Engineer: The target is an ABM domain-containing protein from bacteria.

Target sequence: MYGLIGKMIAAPGKRDDLIAILLEGIAGMPGCLSYIVAADPADADAIWITEVWDNAASHQASLSLPSVRAAIDRARPIIAGFGDSTVTTPVGGHGL

Starting binder: MSKEVRRIGLRLLDEVEKDAKKDPQLEKIFGRFIRGGKSQVRYYSAATLIDNLDFAIDYIKKNYKNVPEKEYRIATKLVDAMEEIIKRVKQ

Computed backbone of the complex, before any changes:
Amino acid sequence: MYGLIGKMIAAPGKRDDLIAILLEGIAGMPGCLSYIVAADPADADAIWITEVWDNAASHQASLSLPSVRAAIDRARPIIAGFGDSTVTTPVGGHGL
Amino acid sequence: MSKEVRRIGLRLLDEVEKDAKKDPQLEKIFGRFIRGGKSQVRYYSAATLIDNLDFAIDYIKKNYKNVPEKEYRIATKLVDAMEEIIKRVKQ
Repeated sequence: MYGLIGKMIAAPGKRDDLIAILLEGIAGMPGCLSYIVAADPADADAIWITEVWDNAASHQASLSLPSVRAAIDRARPIIAGFGDSTVTTPVGGHGL
Repeated sequence: MSKEVRRIGLRLLDEVEKDAKKDPQLEKIFGRFIRGGKSQVRYYSAATLIDNLDFAIDYIKKNYKNVPEKEYRIATKLVDAMEEIIKRVKQ
């Protein structure tokens, strides 16, 4: 399994709008085992995203999916940047 | 992405961070963007890094062009560092 944990930073006041766009764009991604979008309680502009994929190639292929590209294009004007991030090797979890 | 490109990218962002830390207000404004960029350089694939830096570059260019000189200076240095990182990743 291939895991990602990362922080996305929304433009001021746009975090809820960005969350909505992300949740709309992540349905039906081949090889995605889990995709969790969470508000950061310590930073009103920040979103944590925790992803688990069957492999890295599935994650890479998801970046070219039309639904993912459409969501990214809608989100682009309100993404201010990206924060702390890491790659993991998931070994299991509840719901996986 | 090569270890050499990651090392160069971290060094470029470390230099911007050193400058931003000289002023608590600049650290407050730019610190999380710089630290986020360093995490992206350290851990992410070339394709993801390019996309994420491009989002940050676009945002900074739109939002920091009519600001006080010290903010403009750091914003420009950060954009220049991110653009150089993208250039090296594509090579």

Analyst: Every structure and binding outcome here is predicted; none is measured.

Engineer: How does the binder's D51L mutant fare against the starting design?

Analyst: Far better, by prediction. On helix 3, aspartate only grazes target R69, whereas leucine rests against target I72, probably a better match for that nonpolar side chain. This mutant becomes the reference, the best design so far, on which further substitutions are made.

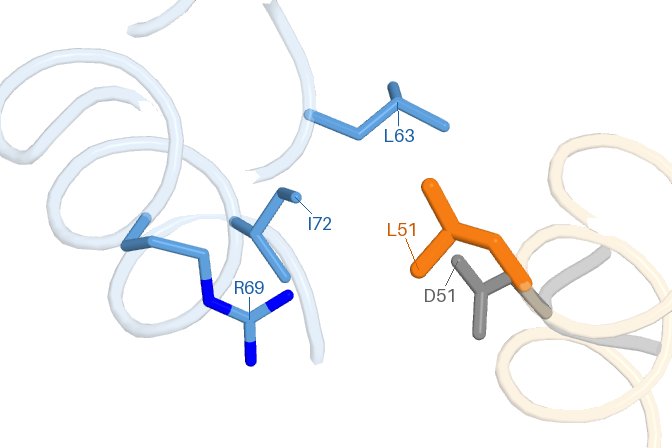
D51L, with the old side chain gray, the new one orange, and target L63, R69 and I72 blue. Throughout, dashed lines are the polar contacts of just the one model drawn; the text follows the consensus of the predictions, so the two can differ.

Engineer: Is R32T+Q40Y a poorer or a better binder than the reference?

Analyst: A far poorer one, as modelled. On helix 2, R32 forms salt bridges with target D43 and D45, and Q40 hydrogen-bonds to target S85. Threonine cannot form salt bridges, but the mutant has no reliable placement, and neither substitution can be blamed alone.

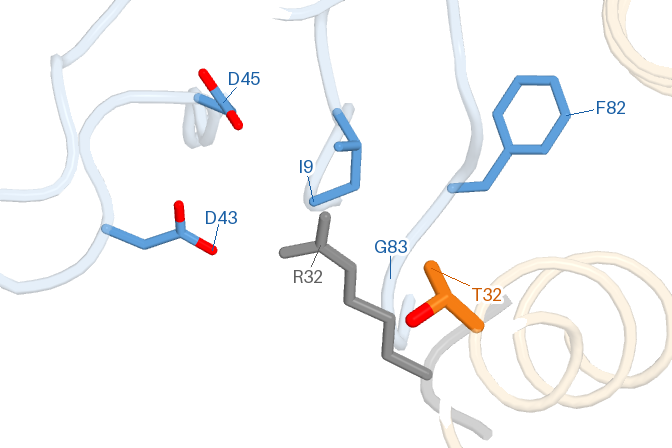
R32T beside target I9, D43 and D45.

Engineer: With G37F+Y43I, is binding tightened or loosened?

Analyst: Greatly loosened, in the prediction. Both new helix 2 side chains find partners, F37 in target F82 and I43 in target T86 and V87. However, binder S39 and Q40 lose contacts with target S85, which may outweigh those gains.

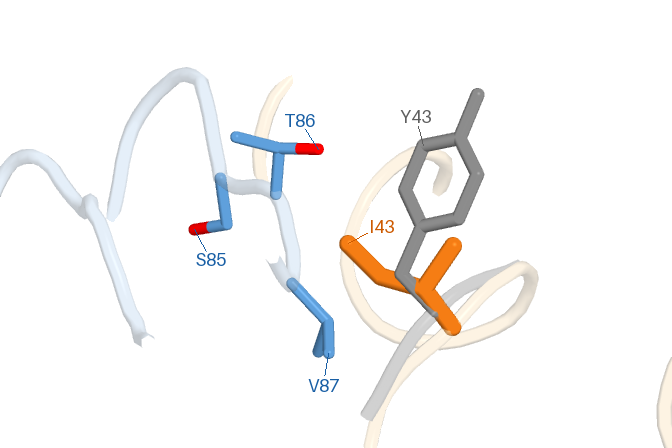
Y43I beside target S85, T86 and V87.

Engineer: What does S39Y do to the strength of the complex?

Analyst: It is predicted to weaken it severely. This helix 2 serine hydrogen-bonds to the backbone of target S85. Tyrosine may be too bulky so close to the strand, though the mutant's position is uncertain.

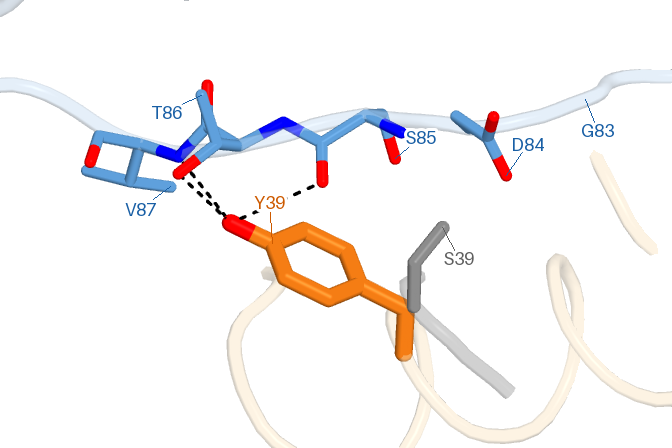
S39Y along target residues G83 to V87.

Engineer: How does T48K+N52Y fare?

Analyst: Far worse, as computed. On helix 3, T48 meets target H59 and N52 meets target F82. Larger side chains could crowd either site, but there is no dependable structure to confirm that.

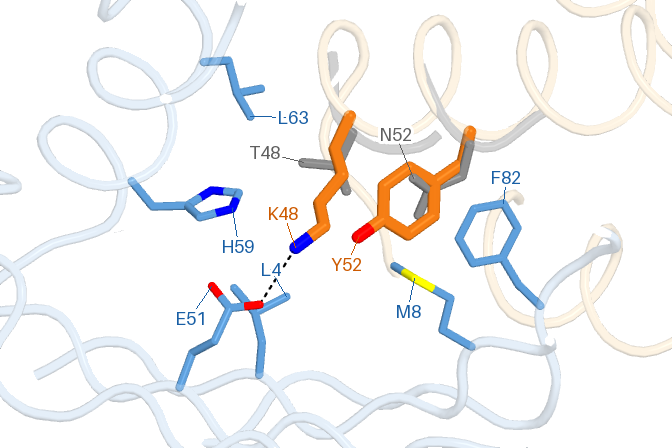
T48K+N52Y near target H59, L63 and F82.

Engineer: Does F33E+N52S make a better or a poorer binder?

Analyst: A much poorer one is expected. F33, on helix 2, covers target I9, A80 and G81. Glutamate would bring charge to that nonpolar patch, and serine would shorten the reach toward target F82. Either could matter, but the mutant cannot be placed with confidence.

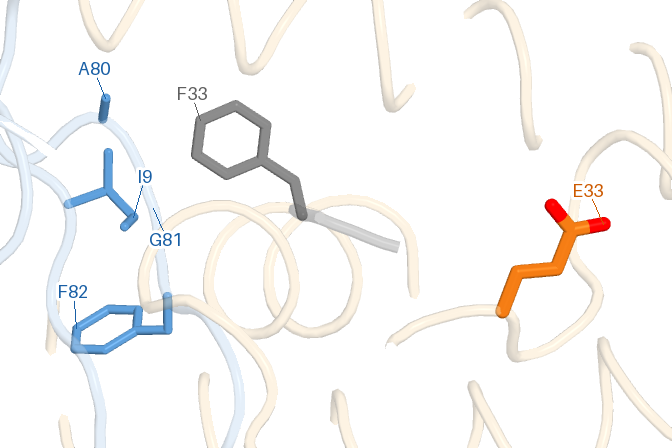
F33E laid onto the earlier design's pose, near target I9, A80, G81 and F82.

Engineer: Does F33N+G37F tighten or loosen binding?

Analyst: It tightens it, by prediction, and becomes the reference. Binder N33 hydrogen-bonds to the backbone of target F82, while binder F37 lies against that residue, which glycine hardly reached. A polar group suits exposed strand backbone and one ring suits another, so both may contribute.

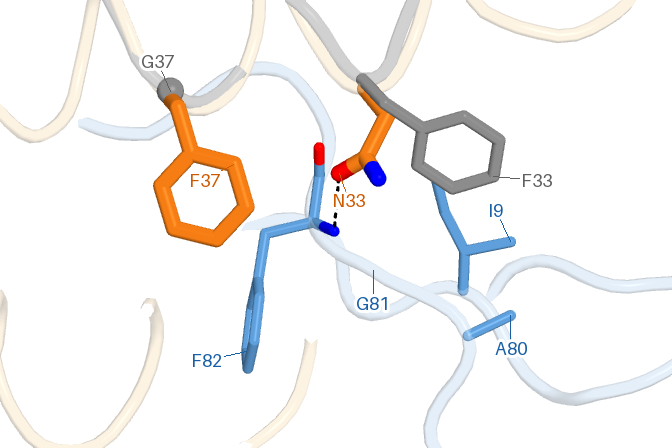
F33N+G37F beside target I9, A80, G81 and F82.

Engineer: What does Y59E do to the complex?

Analyst: It weakens the modelled complex sharply. Y59, on helix 3, lies across target A11, I79 and A80. A carboxylate probably suits this nonpolar surface poorly, although the mutant's contacts are unresolved.

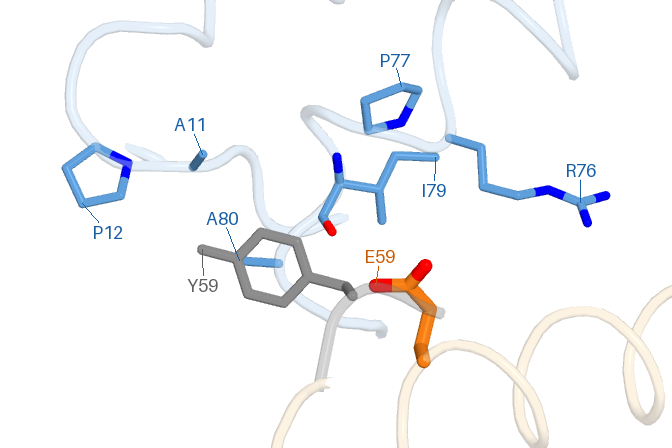
Y59E near target A11, P77, I79 and A80.

Engineer: How does F55I compare with the reference?

Analyst: It fares better in the prediction and is the new reference. On helix 3, phenylalanine touches target I72, R76, I79 and F82, while isoleucine keeps only I79 and F82. The contacts alone don't explain the gain; perhaps a compact hydrophobic side chain fits more comfortably.

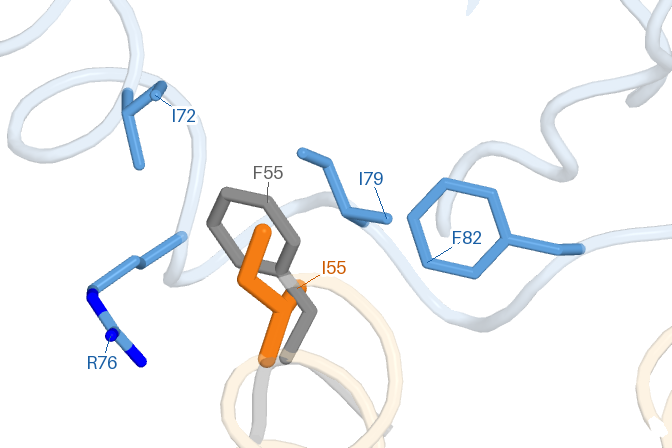
F55I among target I72, R76, I79 and F82.

Engineer: Is R32K+D54P a poorer binder or a better one?

Analyst: Poorer, as modelled. Lysine preserves the contact with target I9 and the salt bridge to target D43. Proline removes binder D54's salt bridge to target R76 and may distort helix 3, though its effect is not isolated.

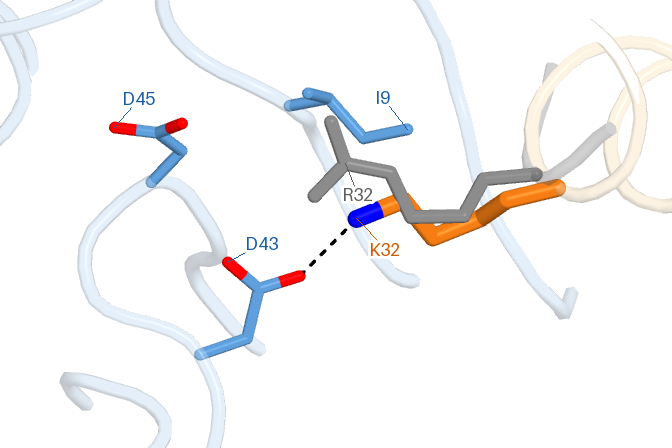
R32K beside target I9, D43 and D45.

Engineer: With N52F, is binding tighter or looser?

Analyst: Predicted binding is looser. Either side chain touches target F82, but in the mutant binder Q40 loses its hydrogen bond to target S85, and binder Y44 gains one there while leaving target T86. The added bulk may shift the neighboring interface.

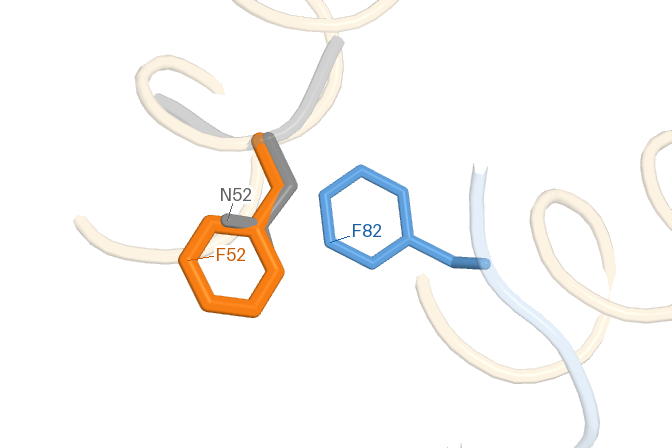
N52F beside target F82.

Engineer: What does Q40M do to binding strength?

Analyst: It lowers it, by prediction. Methionine contacts target F82 but gives up glutamine's hydrogen bond to target S85. Binder Y44 picks up a bond to S85, apparently without making up the difference.

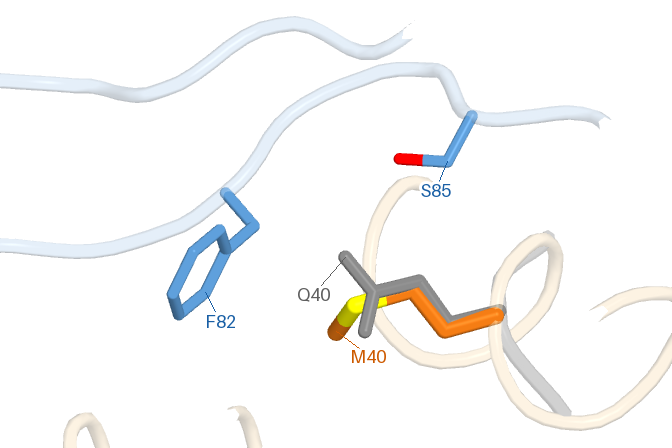
Q40M near target F82 and S85.

Engineer: How does S39N fare?

Analyst: Worse, as computed. Asparagine merely brushes target D84 and S85, losing serine's bond to the S85 backbone, and binder Q40 lets go of S85 too. Polarity alone seems insufficient here; size probably matters as well.

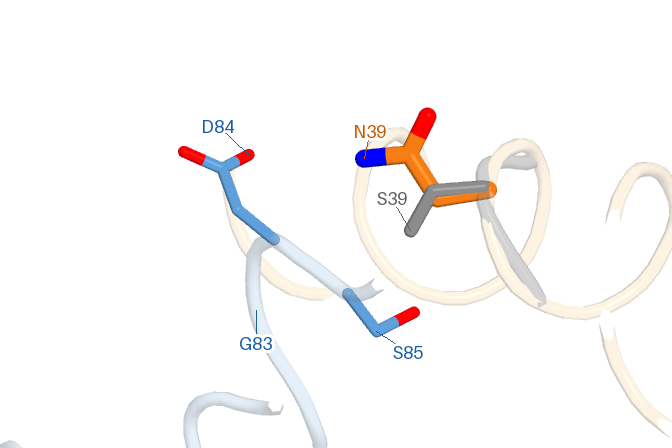
S39N beside target G83, D84 and S85.

Engineer: Is S39V+L51F a better or a poorer binder?

Analyst: A poorer one, in the prediction. Binder F51 reaches target L63 as well as I72, but valine lacks serine's hydroxyl, and binder positions 39 and 40 both lose their hydrogen bonds to target S85. The wider hydrophobic contact apparently does not compensate.

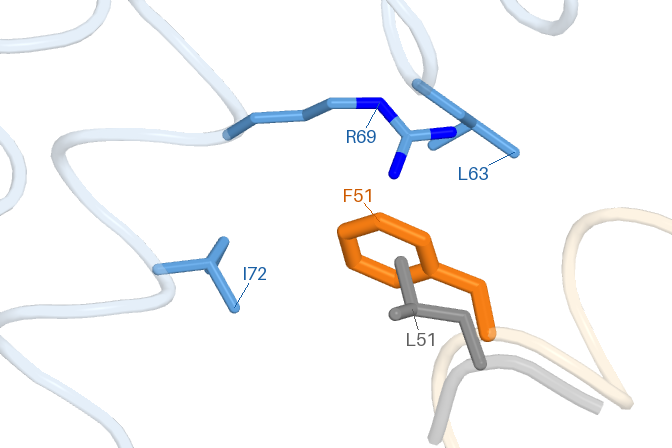
L51F near target L63, R69 and I72.

Engineer: Does Y44G tighten or loosen binding?

Analyst: It loosens modelled binding greatly. From the loop between helices 2 and 3, tyrosine spans target L4, S85, T86 and V87. Glycine only skims V87, and binder Q40 loses its hydrogen bond. The ring probably anchors this end of the interface.

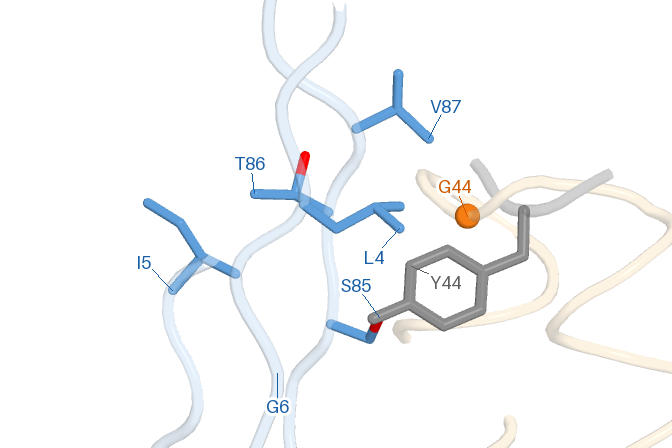
Y44G beside target L4, S85, T86 and V87.

Engineer: What does N33V+Y59I do to the strength of the complex?

Analyst: It is expected to weaken it greatly. Valine cannot reproduce asparagine's hydrogen bonds to the backbone of target A80 and F82. Isoleucine retains target I79 and A80 but misses A11 and P77. Both losses plausibly count.

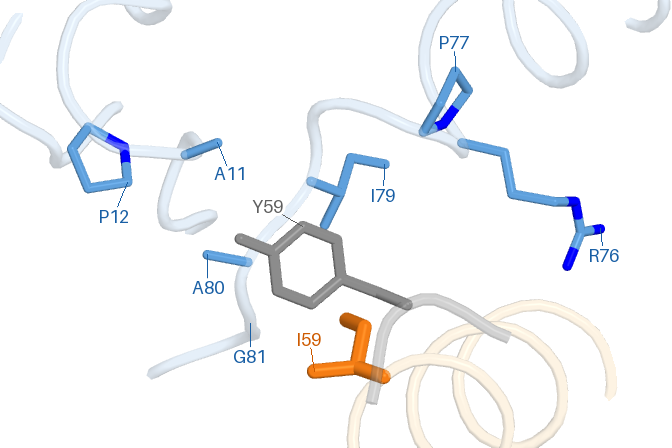
Y59I near target A11, P77, I79 and A80.

Engineer: How does D54E+I55Y fare against the reference?

Analyst: Far worse, by prediction. Glutamate keeps the charge yet loses the salt bridge to target R76. Tyrosine reaches the same target residues as the earlier phenylalanine, consistent with a ring being less suitable here, though the two effects cannot be separated.

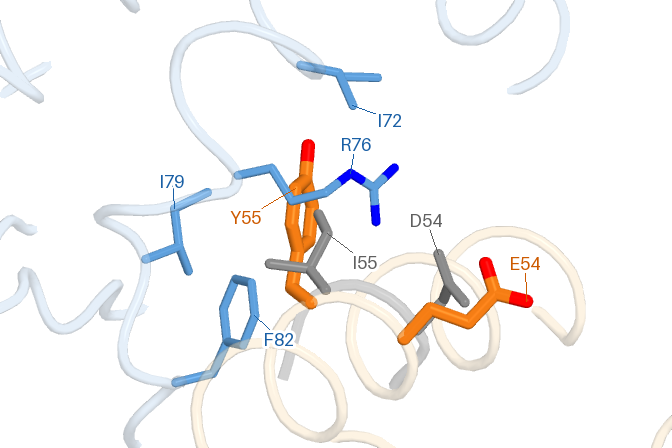
D54E+I55Y among target I72, R76, I79 and F82.

Engineer: Is F37I+S39N a poorer or a better binder?

Analyst: Poorer, as modelled. Binder I37 scarcely reaches target F82, and N39 bonds to target D84 instead of the S85 backbone. S39N is unfavorable by itself, so the cost of F37I is unclear.

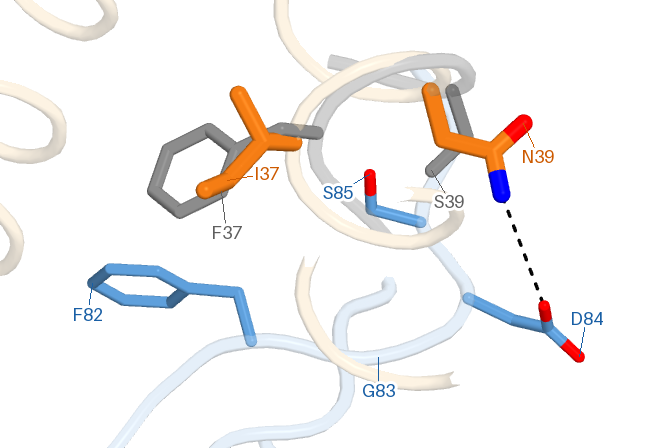
F37I+S39N along target residues F82 to S85.

Engineer: Which design is best overall?

Analyst: The one carrying F33N+G37F+D51L+F55I. It is predicted to bind far better than the start, with a confidently modelled interface.

Its sequence: MSKEVRRIGLRLLDEVEKDAKKDPQLEKIFGRNIRGFKSQVRYYSAATLILNLDIAIDYIKKNYKNVPEKEYRIATKLVDAMEEIIKRVKQ

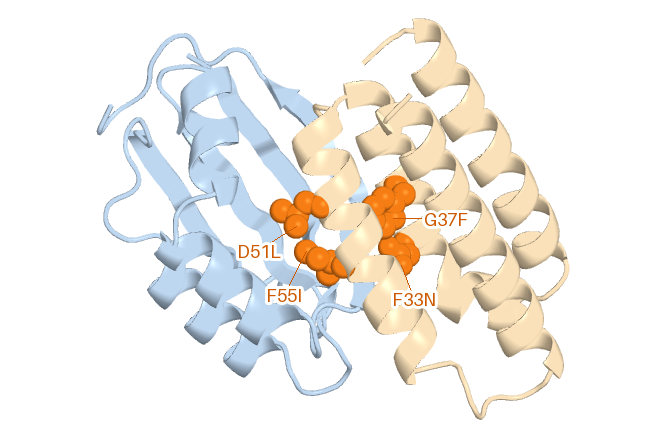
The whole final complex, with the target pale blue, the binder pale orange, and side chains that differ from the start as orange spheres.

Engineer: What does this target want from a binder?

Analyst: The predictions favor hydrogen bonds along the target strand from A80 to S85, supplied by asparagine at binder position 33, a small serine at 39 and glutamine at 40. Around these, they favor aromatic rings: Y44 over target L4 and V87, Y59 across target A11, P77, I79 and A80, and F37 against target F82, although N33 and F37 show their benefit only as a pair.

On helix 3, they favor medium-sized aliphatic side chains, with L51 against target I72 and I55 against target I79 and F82. The best design also keeps a positive charge at 32 for target D43 and aspartate at 54 for target R76, though neither is varied alone.

They disfavor extra bulk at binder positions 39 and 52, a ring at 55, negative charge at 51 or 59, and removing the side chain at 44. Added hydrophobic contact is not predicted to pay when it costs the hydrogen bonds from binder S39 or Q40 to target S85.